Q: What surface does this nanobody cover? Its target is a Cupin 2 conserved barrel domain-containing protein from Sphingomonadaceae.

Target sequence: MIQDKKFHIFRADNMAKLAEADIMTMVPPTKGIEEMMACVDAGLPDGTASQVIFSGFGLSLVRVWFKKHFPLPLHSHDADCVYYIIAGGVKLGTEELGPGDGFFIPAGVPYTYRPGAQGVELIEVRNSARFDYRERSTAAFWKKALKTVQENHSDWVQPAAR

Starting nanobody: QVQLVESGGGLVQAGDSLRLSCAASGRTFSISIMGWFRQAPGKERERVASIPLNSDYTDYADSVKGRFTISRDNAKRTLYLQMNTLKPEDTAVYYCAAMTNLWKMYWGQGTQVTVSS

Predicted complex (target, then binder):
């Protein structure tokens, strides 16, 4: 997180991984942990990557990749979120969204989306430098997700363009 | 960014007890769930027990329920596994694991537990 409020340049080759950064606090589920862990064991983390573009001064920007059909659980954040699609696409409810499209999710509102057959690359913008990830899904979601992880994992571990 | 170091393994006889410890260091503030896994020779790694760091909800594999207890000391950043009434089939390398953001897993080096009949 940037501490000194001055002119700042950020470069694509120097961005921290969100998984290793301290700007997101993951609030763990109290139910369905066994089912979630089965998905992790099957390779769920290989289906996603994220980089911190910028964090500071009431703002954060995160660049996210989800591989094809990644089973994103229902969740919420404690900050307002704007999403902008760079490549690939998602299904959000009945809407198909592609490059140049986006959506807004208010703080505290549970949401999910389904990355498509080409996966998705998107930018997440929040009106806070730090934010939470609060999982809201169920054991039933994770049981179904296990099949999806098993079916796609070999494709997820192929070398990505980026 | 999270380092995990197990200790407390060894050779014991059936019916004995053993307590494993896992010291966590590095960016431990990002850990959401910790757990113990084990792997016997020629077998797949299996989950033994897990505990979220924000609740007392603990979860156990059926094979160890009633015999093993997972616990944590947040001040010492240490996870424990109390293993009572050990059986030869509990023989395995025991691994400490931690999950951080985006389901990222960190693993310790493992500690050998051998239970002789």

A: It covers a largely hydrophobic patch of helix, strand and loop, including target Met26, Pro28, Met36, Met37 and Val40, with acidic residues at the edges. Numbering is sequential along each chain, with no antibody scheme. All structures and outcomes here are computed, and none is measured in a lab. Each variant is compared with the template, the best design up to that point.

Q: Binder Pro52, in CDR2, rests against target Pro28 and Ile33. What does Pro52 to Ile do?

A: Predicted binding is stronger, and this becomes the template. Ile52 contacts target Pro28 and Thr30, and binder Arg45 gains a salt bridge to target Asp41. A branched hydrophobic side chain probably fits this loop better.

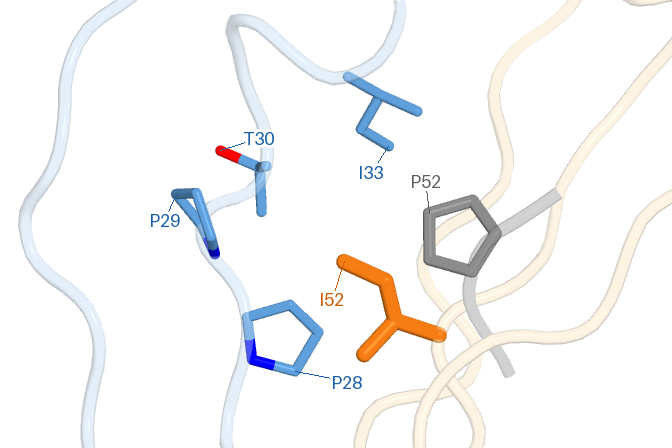
Pro52 to Ile near target Pro28, Thr30 and Ile33, with the old side chain gray, the new one orange and target residues blue. Each close-up shows one of several predicted models, with close polar atoms joined by dashes; the text goes by what most predictions agree on, which may be fewer bonds.

Q: Binder Leu102, in CDR3, only grazes target Ala19, Met26, Pro45, Thr48 and Ser50. What about Leu102 to Gln?

A: This variant is much less likely to bind, by the model. Gln102 lies against target Leu18 and Ala19, the pose shifts, and binder Trp103 loses target Phe70. In this setting, the amide may lack a partner to offset its burial.

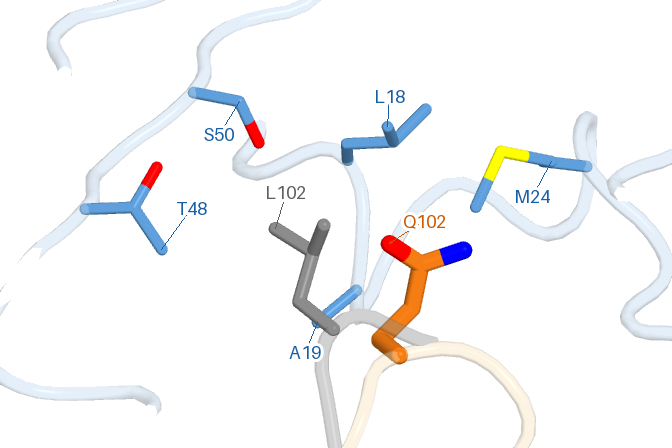
Leu102 to Gln near target Leu18, Ala19 and Ser50.

Q: Suppose Asn54 goes to Arg and Trp103 to Leu. Asn54 brushes target Val27, while Trp103 nestles among target Met26, Met36, Val40, Leu44, Phe70, Pro73 and Trp142.

A: Predicted binding is far weaker, and the model cannot place the nanobody reliably. Leucine probably underfills the tryptophan's hydrophobic pocket, though Arg54 may contribute.

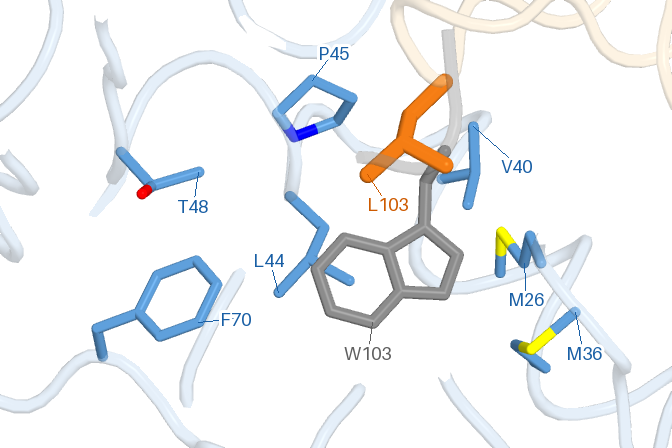
Trp103 to Leu among target Met26, Met36, Val40 and Leu44.

Q: How about Ser32 to Phe, Ile33 to Tyr and Met105 to Tyr? In CDR1, Ser32 touches target Met26 and Pro28, and binder Ile33 touches that same proline. Met105, in CDR3, meets target Met37.

A: Together they are predicted to weaken binding greatly. Phe32 keeps the serine's partners, Tyr33 reaches target Ile33 and Met37, Tyr105 hardly meets Met37, and binder Arg45 loses its salt bridge. Three rings may crowd the interface.

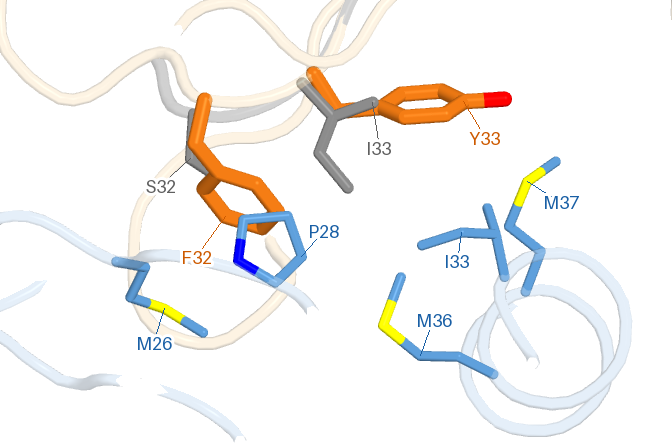
Ser32 to Phe and Ile33 to Tyr near target Met26, Pro28 and Met37.

Q: And Ser32 to Tyr alone, at that spot against target Met26 and Pro28?

A: Predicted binding is weaker. Tyr32 touches the same pair, but target Met26 trades contact with binder Trp103 for binder Asn101. The bulk seems to disturb neighbouring packing.

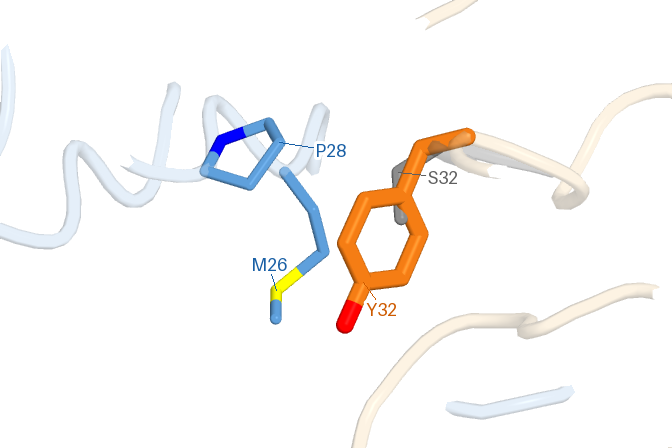
Ser32 to Tyr beside target Met26 and Pro28.

Q: Take Asn101 to Trp, Trp103 to Lys and Met105 to Phe. Asn101 hydrogen-bonds to the backbone of target Leu18 and Met24, Trp103 fills its pocket, and Met105 touches target Met37.

A: The model rates this far less likely to bind and finds no dependable pose. Losing the asparagine's hydrogen bonds and putting a charge in a hydrophobic pocket are both plausible causes.

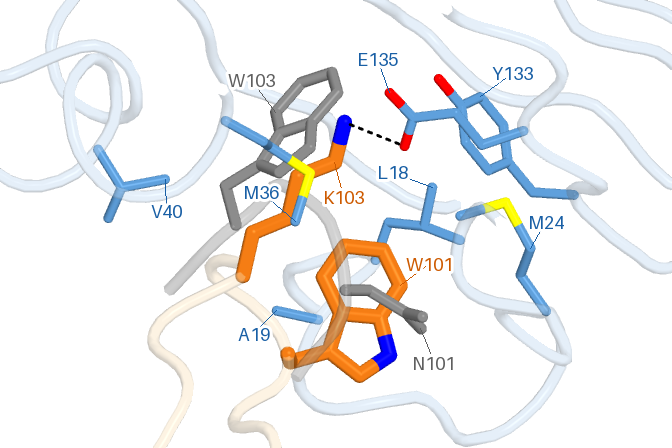
Trp103 to Lys and Asn101 to Trp near target Leu18, Met24, Met36 and Val40.

Q: Binder Ile33 leans on target Pro28, and Tyr57, in CDR2, on target Thr30. What follows from Ile33 to Leu with Tyr57 to Phe?

A: The pair is predicted to strengthen binding, and both edits enter the template. Leu33 only skims target Pro28, Ile33 and Met36, Phe57 keeps Thr30, and binder Met99 gains target Met26 and Pro28. Leucine's shape may let CDR3 settle closer, but neither edit is isolated.

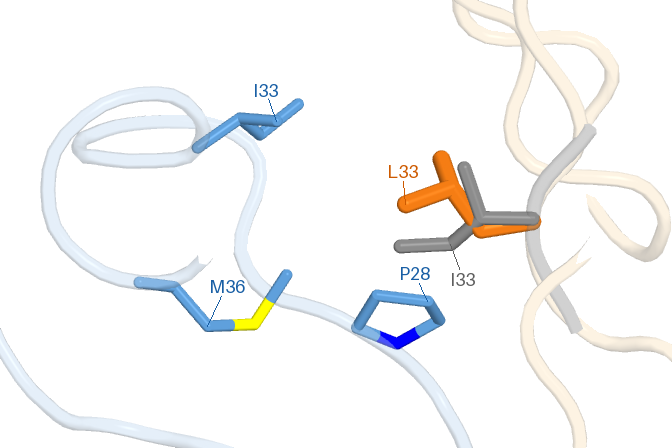
Ile33 to Leu near target Pro28, Ile33 and Met36.

Q: What of Ser32 to Ile, Ile52 to Phe and Tyr106 to Leu? Ser32 touches target Met26 and Pro28, Ile52 touches target Pro28 and Thr30, and CDR3's Tyr106 grazes target Glu20.

A: Predicted binding is much weaker. Ile32 retains the serine's contacts, Phe52 swaps Thr30 for target Ile33, and Leu106 makes no lasting contact. Binder Phe37 and Phe57 lose target Met37 and Thr30, respectively. Extra bulk around target Pro28 may displace the nanobody.

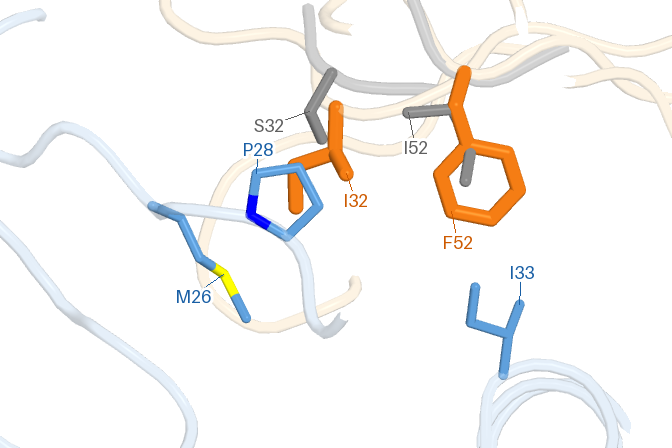
Ile52 to Phe and Ser32 to Ile near target Met26, Pro28 and Ile33, with the old binder laid onto the new pose.

Q: Trp103 now also reaches target Tyr133 in its pocket, and Tyr106 still grazes target Glu20. How do Trp103 to Phe and Tyr106 to Trp fare?

A: They are predicted to weaken binding. Phe103 stays in the pocket but loses target Val40, Phe70 and Tyr133, while Trp106 finds no stable partner. The smaller ring likely fills the space less completely.

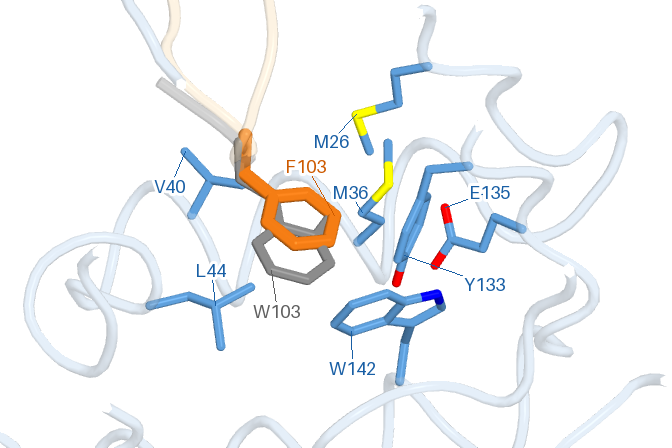
Trp103 to Phe among target Met26, Val40, Tyr133 and Trp142.

Q: Binder Ile31, in CDR1, has no consistent target contact. What about Ile31 to Leu?

A: Predicted binding is essentially unchanged, so the template stays. Binder Asn101 gains a hydrogen bond to the backbone of target Leu18, but Leu31 itself stays off the target, which probably explains the indifference.

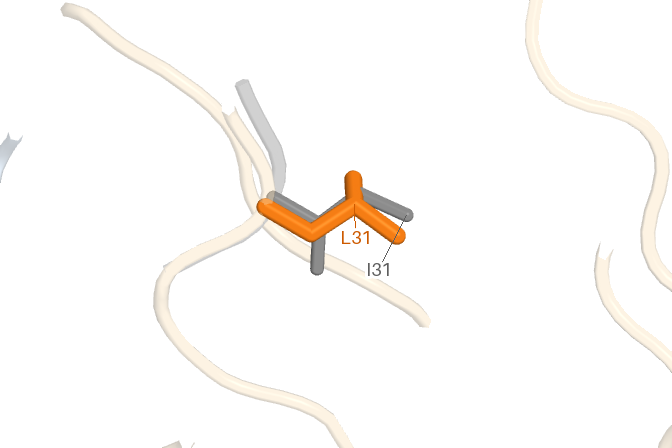
Ile31 to Leu, with no target residue close enough to draw.

Q: Now combine Ile31 to Leu, Asn54 to Ala and Leu102 to Gln. Ile31 is off the interface, Asn54 skims target Thr25, Met26 and Val27, and Leu102 lightly touches target Ala19, Met24, Met26, Pro45 and Ser50.

A: This variant is more likely to bind, by the model, and becomes the template. Gln102 contacts target Leu18 and hydrogen-bonds to target Ser50, while Leu31 and Ala54 behave like their predecessors. Binder Arg27 and Ser30 gain target Glu20 and Ala19, respectively. The amide now has a partner, which may explain the contrast with its earlier showing, but the surrounding sequence differs and no single edit earns the credit.

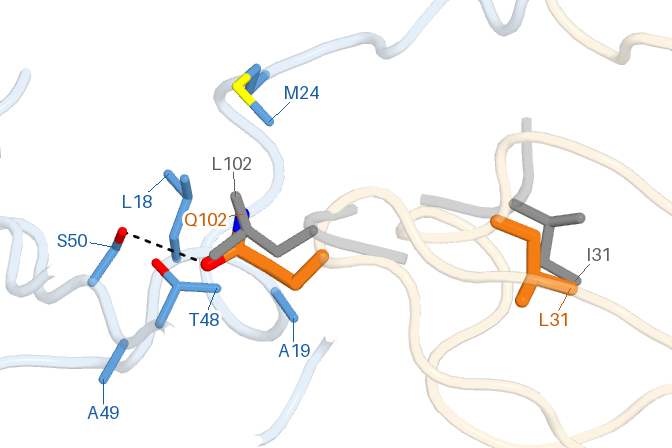
Leu102 to Gln and Ile31 to Leu, with target Leu18, Ala19 and Ser50.

Q: What happens with Arg27 to Ala, Leu33 to Ile and Thr100 to Ser? CDR1's Arg27 lies against target Glu20, Leu33 against target Ile33, and CDR3's Thr100 brushes target Met26.

A: Predicted binding becomes far weaker. Ala27 loses contact, Ser100 still brushes Met26, and binder Ile33 touches target Pro28, Ile33 and Met37. Binder Phe29, Ser30 and Ser32 each lose a partner, suggesting that CDR1 loosens its hold.

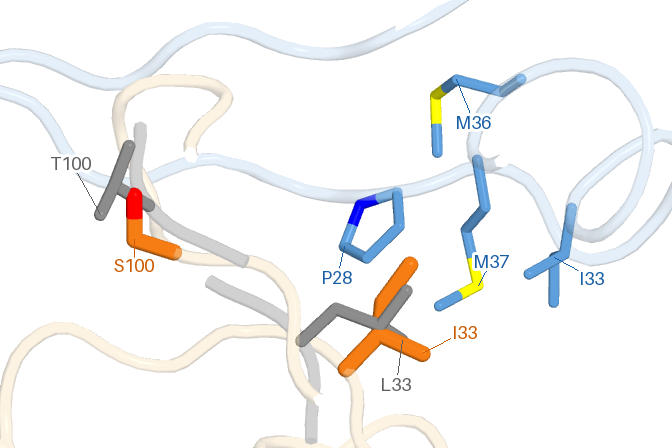
Leu33 to Ile and Thr100 to Ser near target Pro28, Ile33 and Met37.

Q: Binder Phe29, in CDR1, covers target Glu20, Ala21 and Asp22, and Phe57 meets target Thr30. What about Phe29 to Tyr with Phe57 to Tyr?

A: Predicted binding hardly moves, and neither edit is kept. Tyr29 drops target Ala21 but hydrogen-bonds to the backbone of Glu20, and Tyr57 keeps Thr30. Both sites seem to accommodate a hydroxyl.

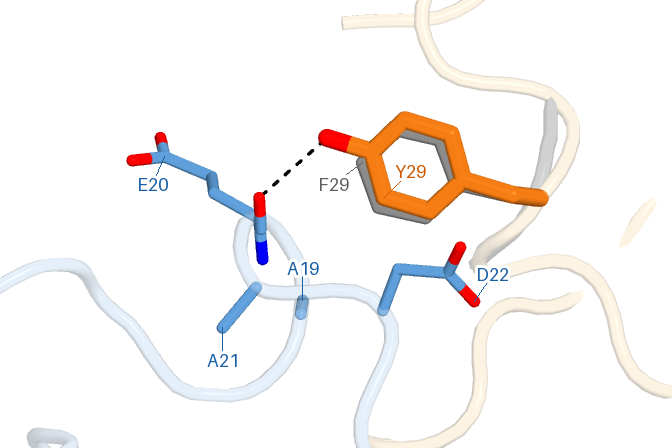
Phe29 to Tyr beside target Glu20, Ala21 and Asp22.

Q: And Asp56 to Gly with Phe57 to Tyr? Asp56, in CDR2, has no regular partner, and Phe57 sits on target Thr30.

A: The model finds it about as likely to bind, so the template stands. Gly56 stays clear and Tyr57 holds Thr30, although binder Gln102 loses target Leu18. The ring contact survives, which is probably enough here.

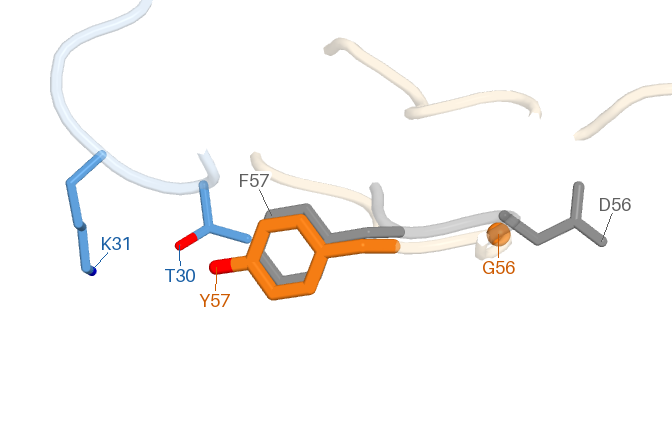
Phe57 to Tyr and Asp56 to Gly near target Thr30 and Lys31.

Q: What if Ile52 to Arg accompanies Phe57 to Tyr? Both old residues touch target Thr30, and Ile52 also touches target Pro28.

A: This is predicted to weaken binding sharply, even though both retain their partners and Arg52 adds a hydrogen bond to the backbone of target Pro28. Since Tyr57 appears in two neutral variants, the arginine is the likelier cause, perhaps because its charge has no acidic partner.

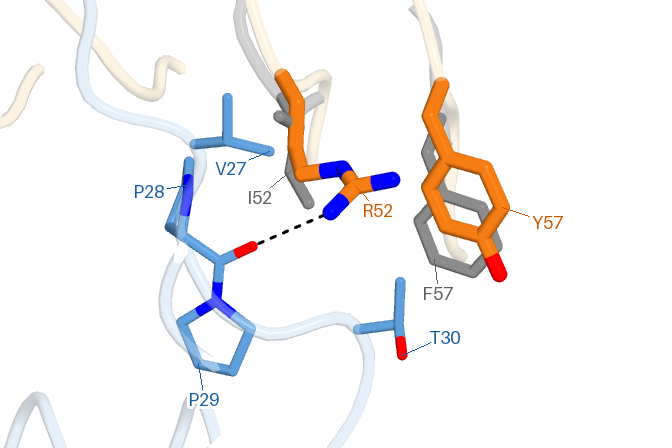
Ile52 to Arg and Phe57 to Tyr near target Pro28 and Thr30.

Q: Consider Arg27 to Trp and Met99 to Phe. Arg27 touches target Glu20, and Met99, in CDR3, touches target Met26 and Met36.

A: The variant is far less likely to bind, by the model. Trp27 makes no lasting contact. Phe99 keeps both methionines, but binder Trp103 loses target Val40 and binder Arg47 loses its packing against target Glu34. The rigid ring may disturb the core, or losing Arg27 may matter more.

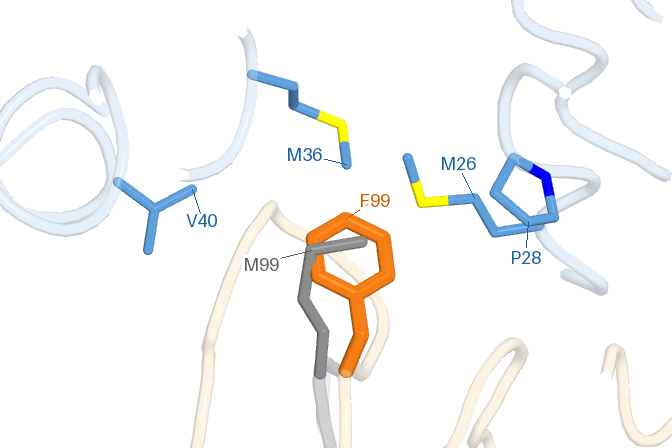
Met99 to Phe near target Met26, Met36 and Val40.

Q: How about Arg27 to Lys, Ser30 to Arg and Phe57 to Leu? These touch target Glu20, Ala19 and Thr30, respectively.

A: Predicted binding is weaker. Lys27 loses Glu20, while Leu57 keeps Thr30. Arg30 reaches target Met24 and Thr25 and forms a salt bridge with target Asp22, but also approaches target Arg130. That repulsion and the lost Glu20 contact may outweigh the new bridge.

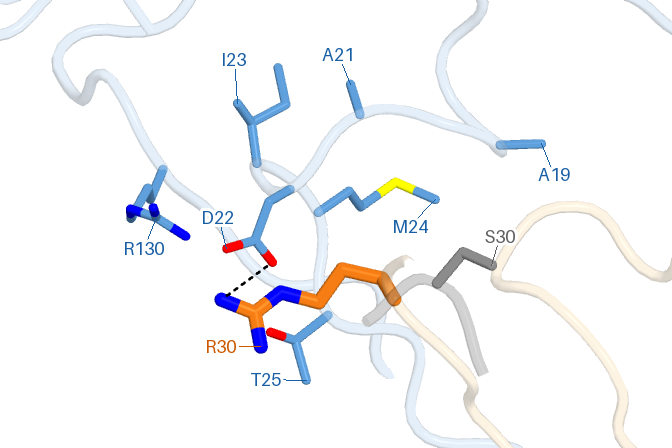
Ser30 to Arg near target Asp22, Met24, Thr25 and Arg130.

Q: Which design comes out best?

A: The one carrying Ile31 to Leu, Ile33 to Leu, Pro52 to Ile, Asn54 to Ala, Tyr57 to Phe and Leu102 to Gln. Its predicted binding is far stronger than the starting nanobody's, and its interface is modelled with confidence.

Final sequence: QVQLVESGGGLVQAGDSLRLSCAASGRTFSLSLMGWFRQAPGKERERVASIILASDFTDYADSVKGRFTISRDNAKRTLYLQMNTLKPEDTAVYYCAAMTNQWKMYWGQGTQVTVSS

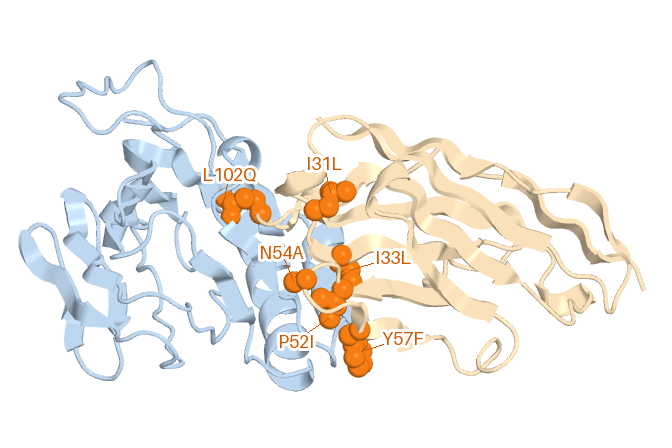
The whole final complex, with the target pale blue, the binder pale orange and side chains that differ from the start as orange spheres.

Q: What does this target want from a binder?

A: The predictions favor a large aromatic anchor, Trp103, in the pocket lined by target Met26, Val40, Leu44, Phe70, Tyr133 and Trp142. Flexible binder Met99 and Met105 cover nearby hydrophobic residues, and Asn101 hydrogen-bonds to the backbone of target Met24. Binder Gln102 is favored only in a setting where it pairs with target Ser50.

Along the target stretch from Pro28 to Ile33, they favor a small binder Ser32, aliphatic Leu33 and Ile52, and either Phe or Tyr at 57. At the acidic edges, binder Arg27 and Phe29 meet target Glu20, while framework Arg47 forms a salt bridge with target Glu34.

They disfavor bulk at binder position 32, a ring or positive charge at 52, and replacing Trp103 or Arg27, though most of that evidence comes from combined edits. An added hydrogen bond or salt bridge does not by itself ensure stronger predicted binding.